Student: The target is the ferredoxin subunit of bifunctional 3-phenylpropionate/cinnamic acid dioxygenase: MTAESSSENTRWVRVCAVGDLDDDDAVRLDSRPPVSVFRSNGEYFCVDDTCTHETYSLADGWIENCVVECPLHMAKFCLRTGRPLNPPATTAVGTHPVRIEGGDIHVGLPDSYELKEGARSGTA

The starting binder is a nanobody, numbered sequentially along its chain: QVQLVESGGGLVRTGGSLRLSCAASGSSSSIFLVKWYRQAPGLQREWIATIASSGRTYYASSVEGRFTGSRENEETVYLYLNNLEPEDTAVYYCEVYLNRKKVSYWGQGTQVTVSS

Co-folded model of the target and the binder:
């Protein structure tokens, strides 16, 4: 319905097994730019990993109630929308779709994101 | 009862080096994240470095390139202070988080004094 803004192809990339990611935890995918998958309240989210206020990996942040917080300057981001919830952050982080297939977590990344060595079309 | 022990401070000449240590003990604790701060007399406490369990490190511009943090093991983190200058004279503190919750523990501080 509101998806007409994207013209870029999506590559689905396997991240890890569902059992490898516990609630209130994160797994960072070493794409360029990097992204991270979060689990909170039993839900899965994927966002760009770099905090938009300061260069900090959000996978190293605090997680609670579908919110991630950067520990340097306490910028909080909604994991559903990527939007900042409080100063000092004013710019959203990108979000990416997550799909669970066959017990594995997959994320949909735009073609502009460079995948780690060996990644190709047809990722599992 | 988590206990934090900071150590490694001391007196050193300008250009010298020190290694500070931040060690957590009690309750089989493993460090998730350490933040280093310093406080010079009459000044506000200043964040200087963060060492995450992932191995990633982050530095304030005032110390970047001179200070290096590293994780020794699950209970101990080091901060290497190189090319020290008199302006680095301060009490150095570590603040430790044991998980992704915002509950931290502080050490008592270790004095670093840099002489001309």
């Amino acid at each position: 319905m509101t998806a007409e803004s994207s013209s870029e192809n999506t590559r689905w990339v396997r991240v890890c097994a569902v059992g490898d990611l516990d609630d209130d935890d994160a797994v960072r995918l070493d794409s360029r730019p990097p992204v991270s998958v979060f689990r909170s309240n039993g839900e899965y989210f994927c966002v760009d990993d770099t905090c938009t206020h300061e260069t900090y990996s959000l996978a190293d942040g605090w997680i609670e109630n579908c919110v991630v917080e950067c520990p340097l300057h306490m910028a909080k981001f909604c994991l559903r929308t990527g939007r900042p919830l409080n100063p000092p952050a004013t710019t959203a982080v990108g979000t990416h779709p997550v799909r669970i297939e066959g017990g594995d977590i997959h994320v949909g990344l735009p073609d502009s994101y460079e995948l780690k060595e060996g990644a190709r079309s047809g990722t599992a | 009862q988590v206990q934090l022990v900071e150590s490694g401070g001391g007196l050193v000449r300008t250009g010298g080096s020190l290694r500070l240590s931040c060690a957590a003990s009690g309750s089989s604790s493993s460090i998730f994240l350490v933040k280093w701060y310093r406080q010079a007399p009459g000044l506000q406490r200043e964040w200087i470095a963060t060492i995450a369990s992932s191995g990633r490190t982050y530095y304030a511009s005032s110390v970047e390139g001179r200070f290096t943090g590293s994780r020794e093991n699950e209970e101990t983190v080091y901060l290497y202070l190189n090319n020290l200058e008199p302006e680095d004279t301060a009490v150095y503190y570590c603040e430790v988080y044991l998980n992704r919750k915002k509950v931290s523990y502080w050490g008592q501080g270790t004095q670093v004094t840099v002489s001309s």

How does it sit?

Tutor: Every structure and change in binding here is computed, with nothing measured. CDR1's F32 and L33 rest on the target's D60 and P71. CDR2 gathers around the target's Y56, S57 and D60, while framework W47 meets its L72. In CDR3, Y97 lies against the target's W62, and R100 and K102 form salt bridges with its D25 and E69.

Student: The binder's K35 hydrogen-bonds to the backbone of target P71, and its T50 grazes Y56 and L72. Would K35->P with T50->L disrupt binding?

Tutor: No, predicted binding improves, making this candidate the incumbent, the design to beat. P35 has no steady contact, but L50 nestles against the target's Y56, P71 and L72. Leucine plausibly suits that greasy patch, though the swaps came together.

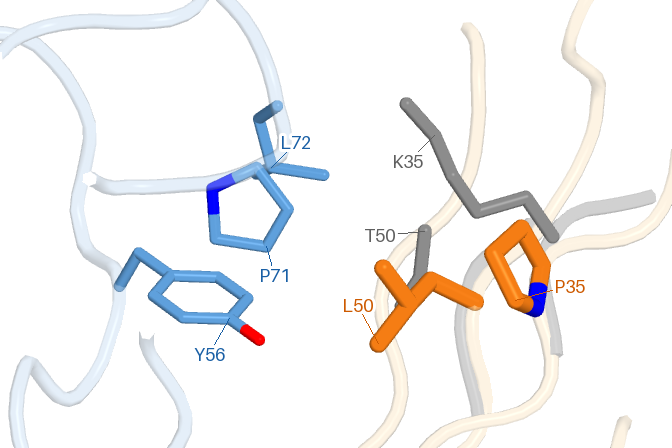
T50->L and K35->P near Y56, P71 and L72, with old side chains gray, new ones orange and target residues blue. These views use one predicted model apiece and draw its polar contacts as dashes; only those that persist from model to model count as bonds in the text.

Student: L50 occupies that patch, and binder A52 touches target D60. What affinity change is expected for L50->I with A52->R?

Tutor: A large decrease, with no reliable pose. Branched isoleucine may fit badly, or arginine may be too bulky.

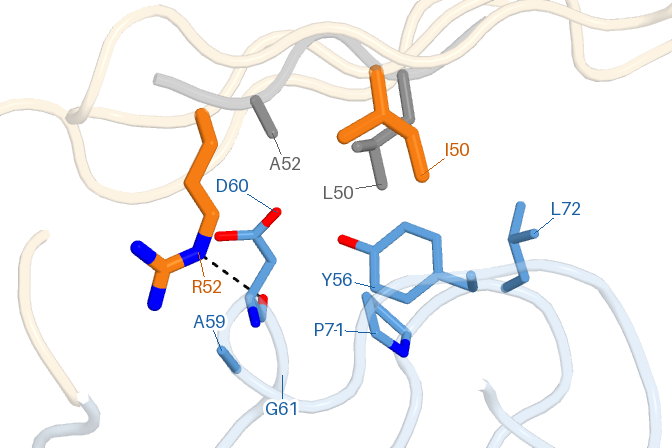
L50->I and A52->R beside target Y56, D60, P71 and L72.

Student: Binder L33 touches target P71, while Y58 contacts Y56, L72 and the S57 backbone. Would L33->Y with Y58->N tighten or loosen the grip?

Tutor: Loosen it greatly in the prediction, leaving the placement uncertain. Tyrosine might crowd position 33, while asparagine gives up an aromatic surface.

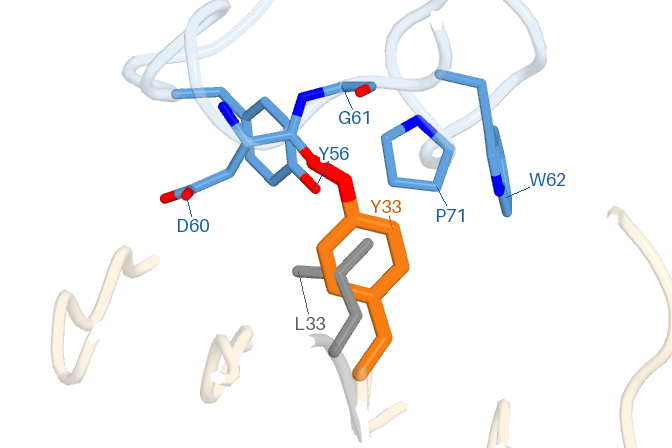
L33->Y near target Y56, W62 and P71.

Student: L50 covers its patch, and binder K102 meets target W62 and pairs with E69. With L50->T and K102->P, is the binder stronger or weaker?

Tutor: Weaker, as modelled. T50 reaches only the target's L72 and P102 loses steady contact, although L33 picks up W62. Reduced packing and the missing salt bridge could both contribute.

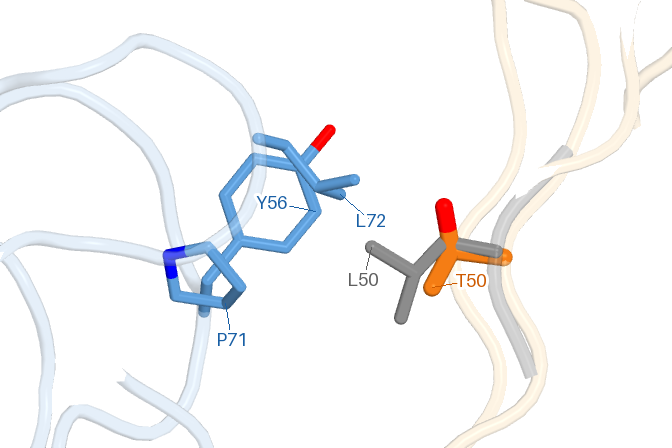
L50->T beside target Y56, P71 and L72.

Student: Binder L33 rests on target P71, and Y97 on W62. Would L33->R with Y97->F disrupt binding?

Tutor: Yes, predicted binding falls. F97 keeps the target's W62; R33 touches it too and hydrogen-bonds to the D60 and G61 backbone. However, the P71 contact goes, and binder F32 and L50 leave D60 and Y56. New hydrogen bonds may not repay lost packing.

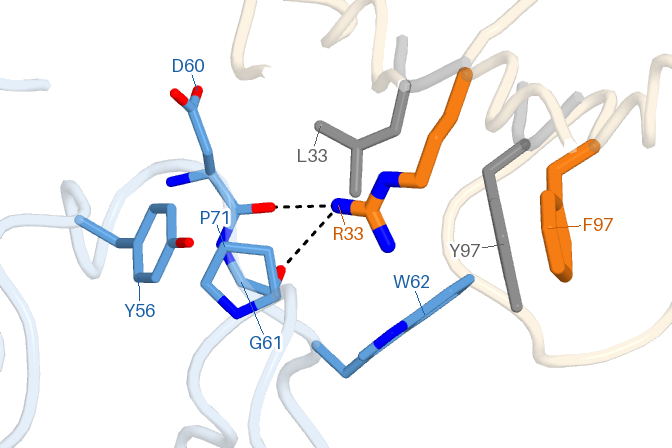
L33->R and Y97->F near target D60, G61, W62 and P71.

Student: Binder Y58 lies on target Y56 and L72 and bonds to the S57 backbone; K101 brushes D24 and W62. What is expected of Y58->F with K101->R?

Tutor: An increase in predicted affinity, so this becomes the incumbent. F58 keeps the packing without the hydrogen bond, and R101 forms a salt bridge with target D24, perhaps through arginine's broader charged tip. Binder S53 also bonds to D60, L33 gains W62, and R56 no longer sits by the like-charged target R28. Neither swap can take sole credit.

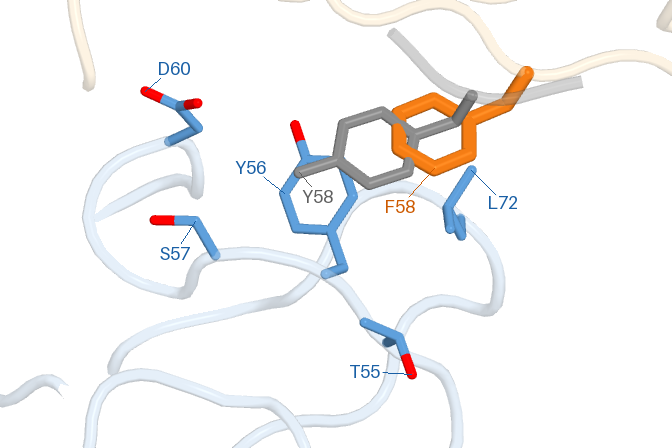
Y58->F among target Y56, S57 and L72.

Student: Binder T57 has no steady contact, while K102 meets target W62 and E69. Would T57->V with K102->F tighten or loosen the grip?

Tutor: Loosen it sharply, the prediction says. V57 stays out of contact. F102 still touches the target's W62 but cannot pair with E69, and binder S54 loses its bond to D60. The charge probably matters.

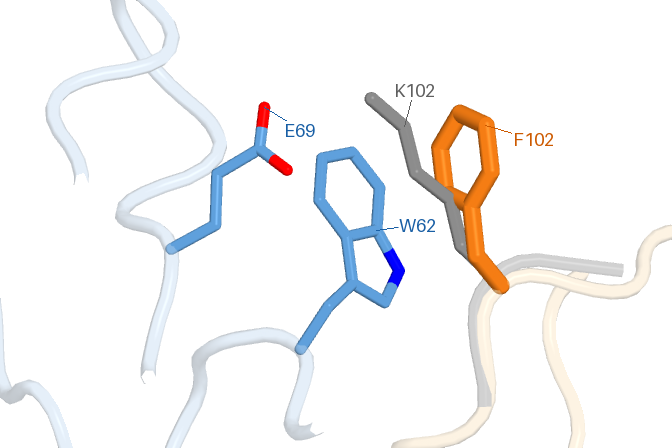
K102->F beside target W62 and E69.

Student: Binder L50 sits on target Y56, P71 and L72, and R56 skims T55. Is L50->F with R56->W stronger or weaker?

Tutor: It is predicted to be weaker. F50 keeps the same partners, and the binder's W56 leans on target T55, so the contacts don't explain the decline.

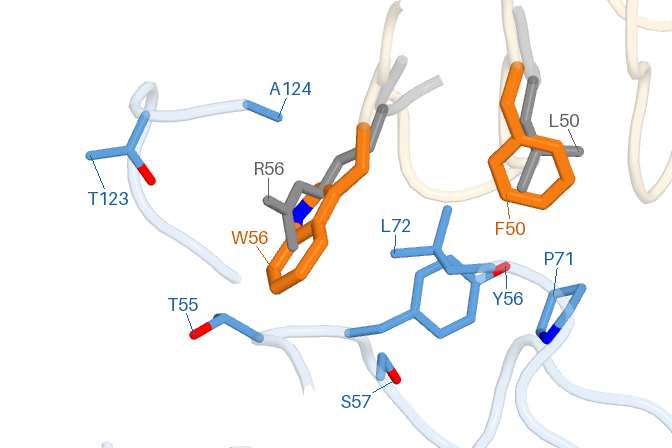
L50->F and R56->W near target T55, Y56, P71 and L72.

Student: Would L50->T, at the same patch, disrupt binding alongside V103->E, where the binder has no steady contact?

Tutor: Yes, severely in the model. Neither new residue holds the target. Threonine seems too small and polar for the patch, and glutamate adds negative charge against an acidic partner.

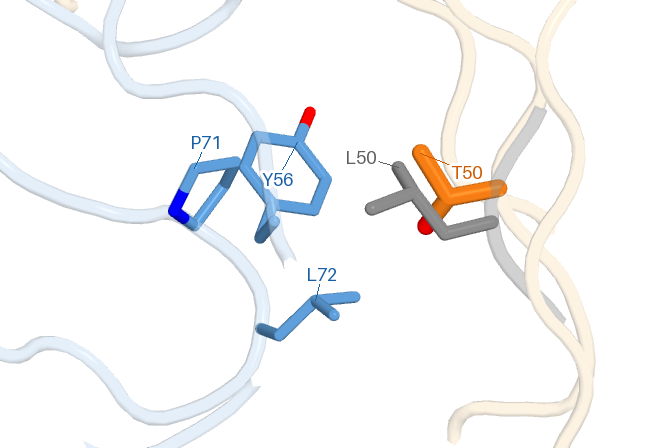
L50->T facing target Y56, P71 and L72.

Student: Binder A52 now only grazes target Y56 and D60, and R101 pairs with D24. What is the expected affinity change for A52->M with R101->L?

Tutor: A large decrease. M52 touches the target's D60 and L101 its D24, but that salt bridge goes, as do binder S53's bond to D60 and L50's contact with Y56. Greasy side chains are probably poor partners for these carboxylates.

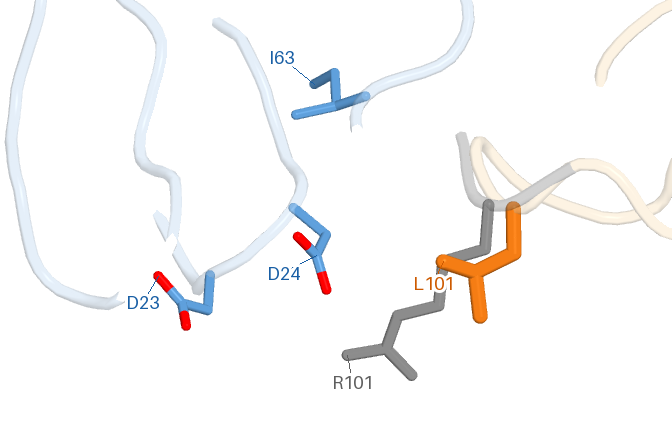
R101->L near target D23, D24 and I63.

Student: Binder S54 hydrogen-bonds to target D60, and Y97 touches W62. Would S54->E with Y97->V tighten or loosen the grip?

Tutor: Loosen it greatly, with no convincing pose predicted. Glutamate could repel the target's D60, and valine may fall short of W62.

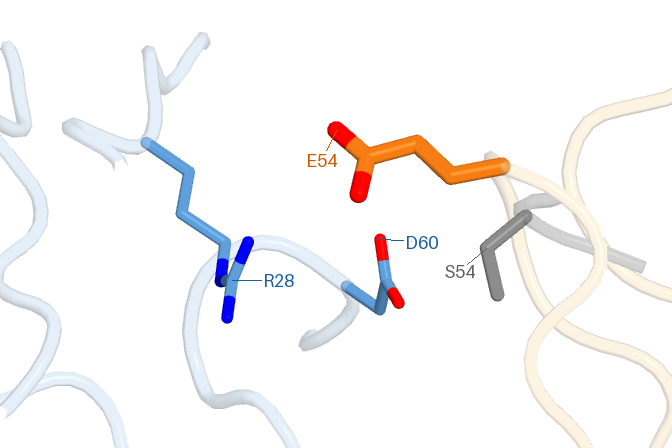
S54->E near target R28 and D60.

Student: Binder L33 touches target W62 and P71, and R101 pairs with D24. Would you call L33->F with R101->S stronger or weaker?

Tutor: Much weaker as computed, without a settled placement. Serine cannot make the salt bridge, and a ring may overfill position 33.

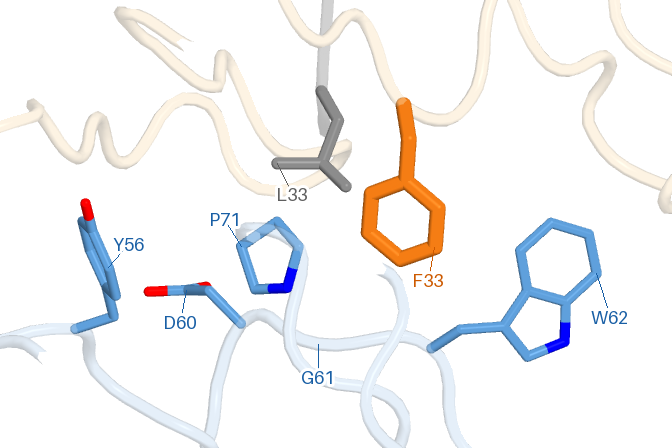
L33->F near target Y56, W62 and P71.

Student: Binder L33 and L50 share target P71, with one also on W62 and the other on Y56 and L72. Would L33->I with L50->K disrupt binding?

Tutor: Yes, predicted binding drops steeply and the pose becomes unreliable. Burying lysine in a hydrophobic patch is likely costly; isoleucine's part cannot be separated out.

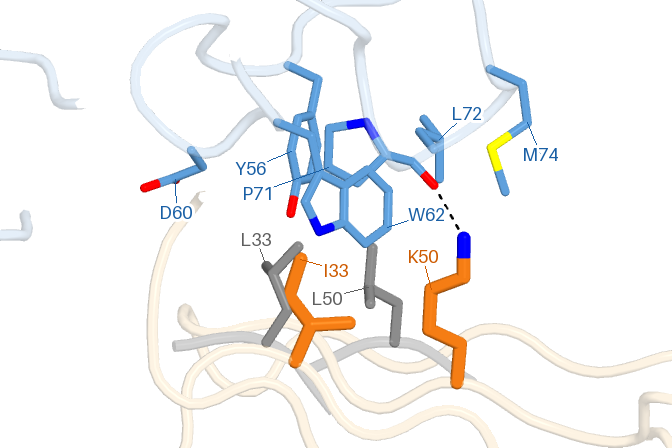
L33->I and L50->K near target Y56, W62, P71 and L72.

Student: Binder Y97 and K102 both touch target W62, and K102 pairs with E69. What affinity change is expected for Y97->D with K102->P?

Tutor: A large decrease, with no trustworthy pose. The pair removes a ring and a positive charge while adding an acid, which probably suits neither target residue.

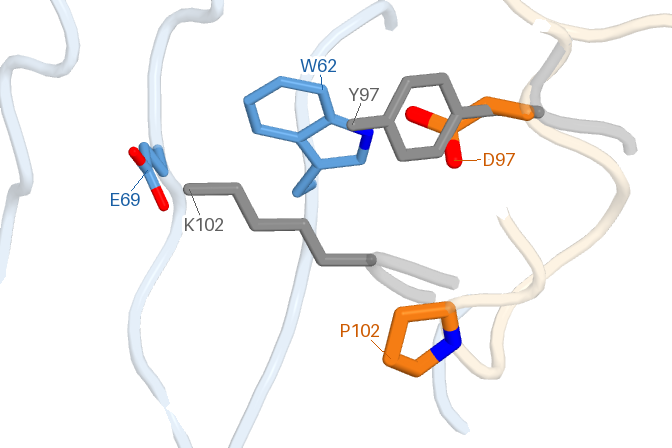
K102->P and Y97->D, laid onto the earlier design's pose, near target W62 and E69.

Student: Y97 lies on target W62, while binder R100 pairs with D25, touches A26 and I63, and bonds to the A59 and I63 backbone. Would Y97->M with R100->N tighten or loosen the grip?

Tutor: The model loosens it drastically and cannot place the binder with confidence. Asparagine lacks arginine's reach and charge, though losing the ring may also hurt.

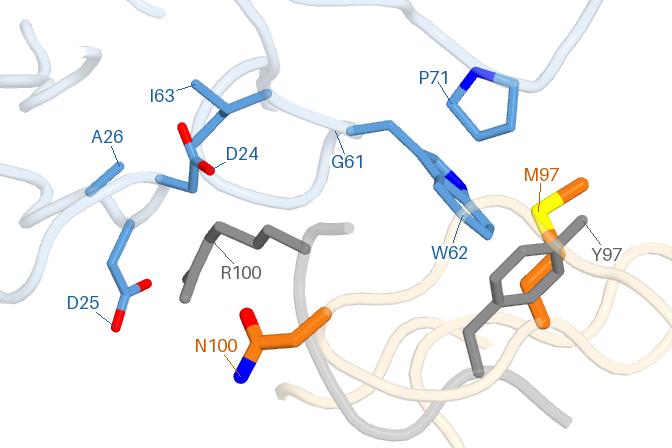
R100->N and Y97->M near target D25, A26, W62 and I63.

Student: Binder S54 bonds to target D60, and K102 meets W62 and E69. Is S54->H with K102->I stronger or weaker?

Tutor: Far weaker by prediction, with no dependable pose. Isoleucine cannot pair with the target's E69, and histidine may be too large beside D60.

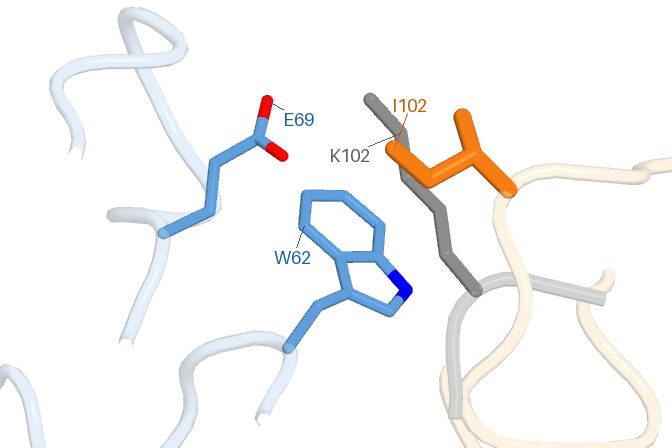
K102->I beside target W62 and E69.

Student: Binder A52 lightly touches target Y56 and D60, and R56 skims T55. Would A52->N with R56->M disrupt binding?

Tutor: No, predicted binding is enhanced, and this candidate becomes the incumbent. N52 hydrogen-bonds to the target's Y56 and rests on D60, while M56 has no steady contact. A compact polar side chain plausibly fits position 52 where arginine and methionine may not, but removing R56 could also help.

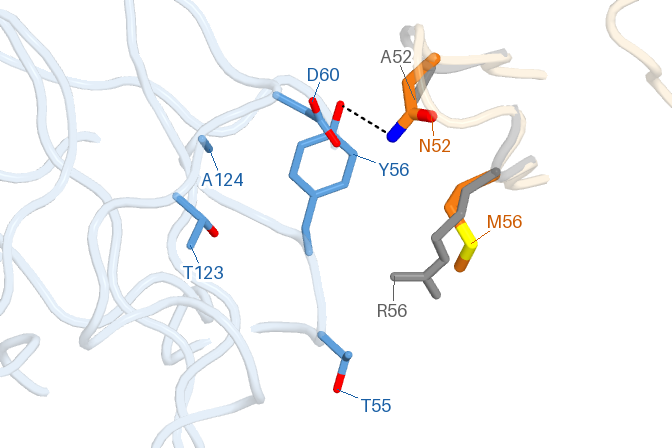
A52->N and R56->M near target T55, Y56 and D60.

Student: Which design is best overall?

Tutor: That incumbent, carrying K35->P, T50->L, A52->N, R56->M, Y58->F and K101->R. It has a confident modelled interface and is predicted to bind far better than the start: QVQLVESGGGLVRTGGSLRLSCAASGSSSSIFLVPWYRQAPGLQREWIALINSSGMTFYASSVEGRFTGSRENEETVYLYLNNLEPEDTAVYYCEVYLNRRKVSYWGQGTQVTVSS

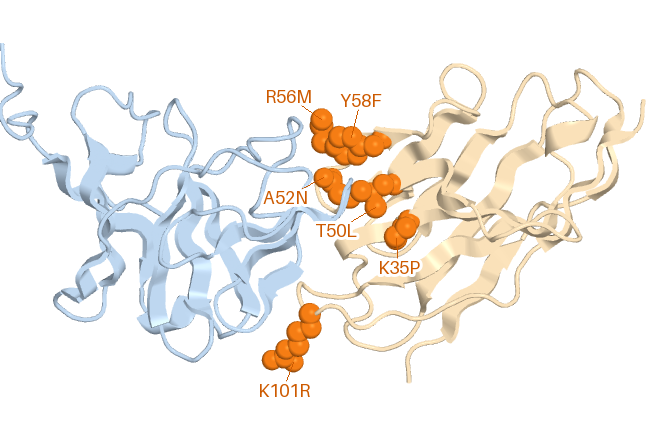
The final complex, with the target pale blue, the binder pale orange and side chains that differ from the start as orange spheres.

Student: So what does this target want?

Tutor: The predictions favor positive charge in CDR3, with R100, R101 and K102 facing the target's D25, D24 and E69. They favor hydrophobic packing from binder L33 on target W62 and P71, Y97 on W62, F58 on Y56 and L72, and L50 on L72, its only remaining partner in the final model. Around the target's D60, they favor F32 packing and the small polar N52, S53 and S54.

They argue against neutralizing those CDR3 charges, adding acids, replacing either leucine with something larger or polar, dropping the rings at 58 and 97, or crowding 52 and 54. Because every candidate combines swaps, each preference remains an inference.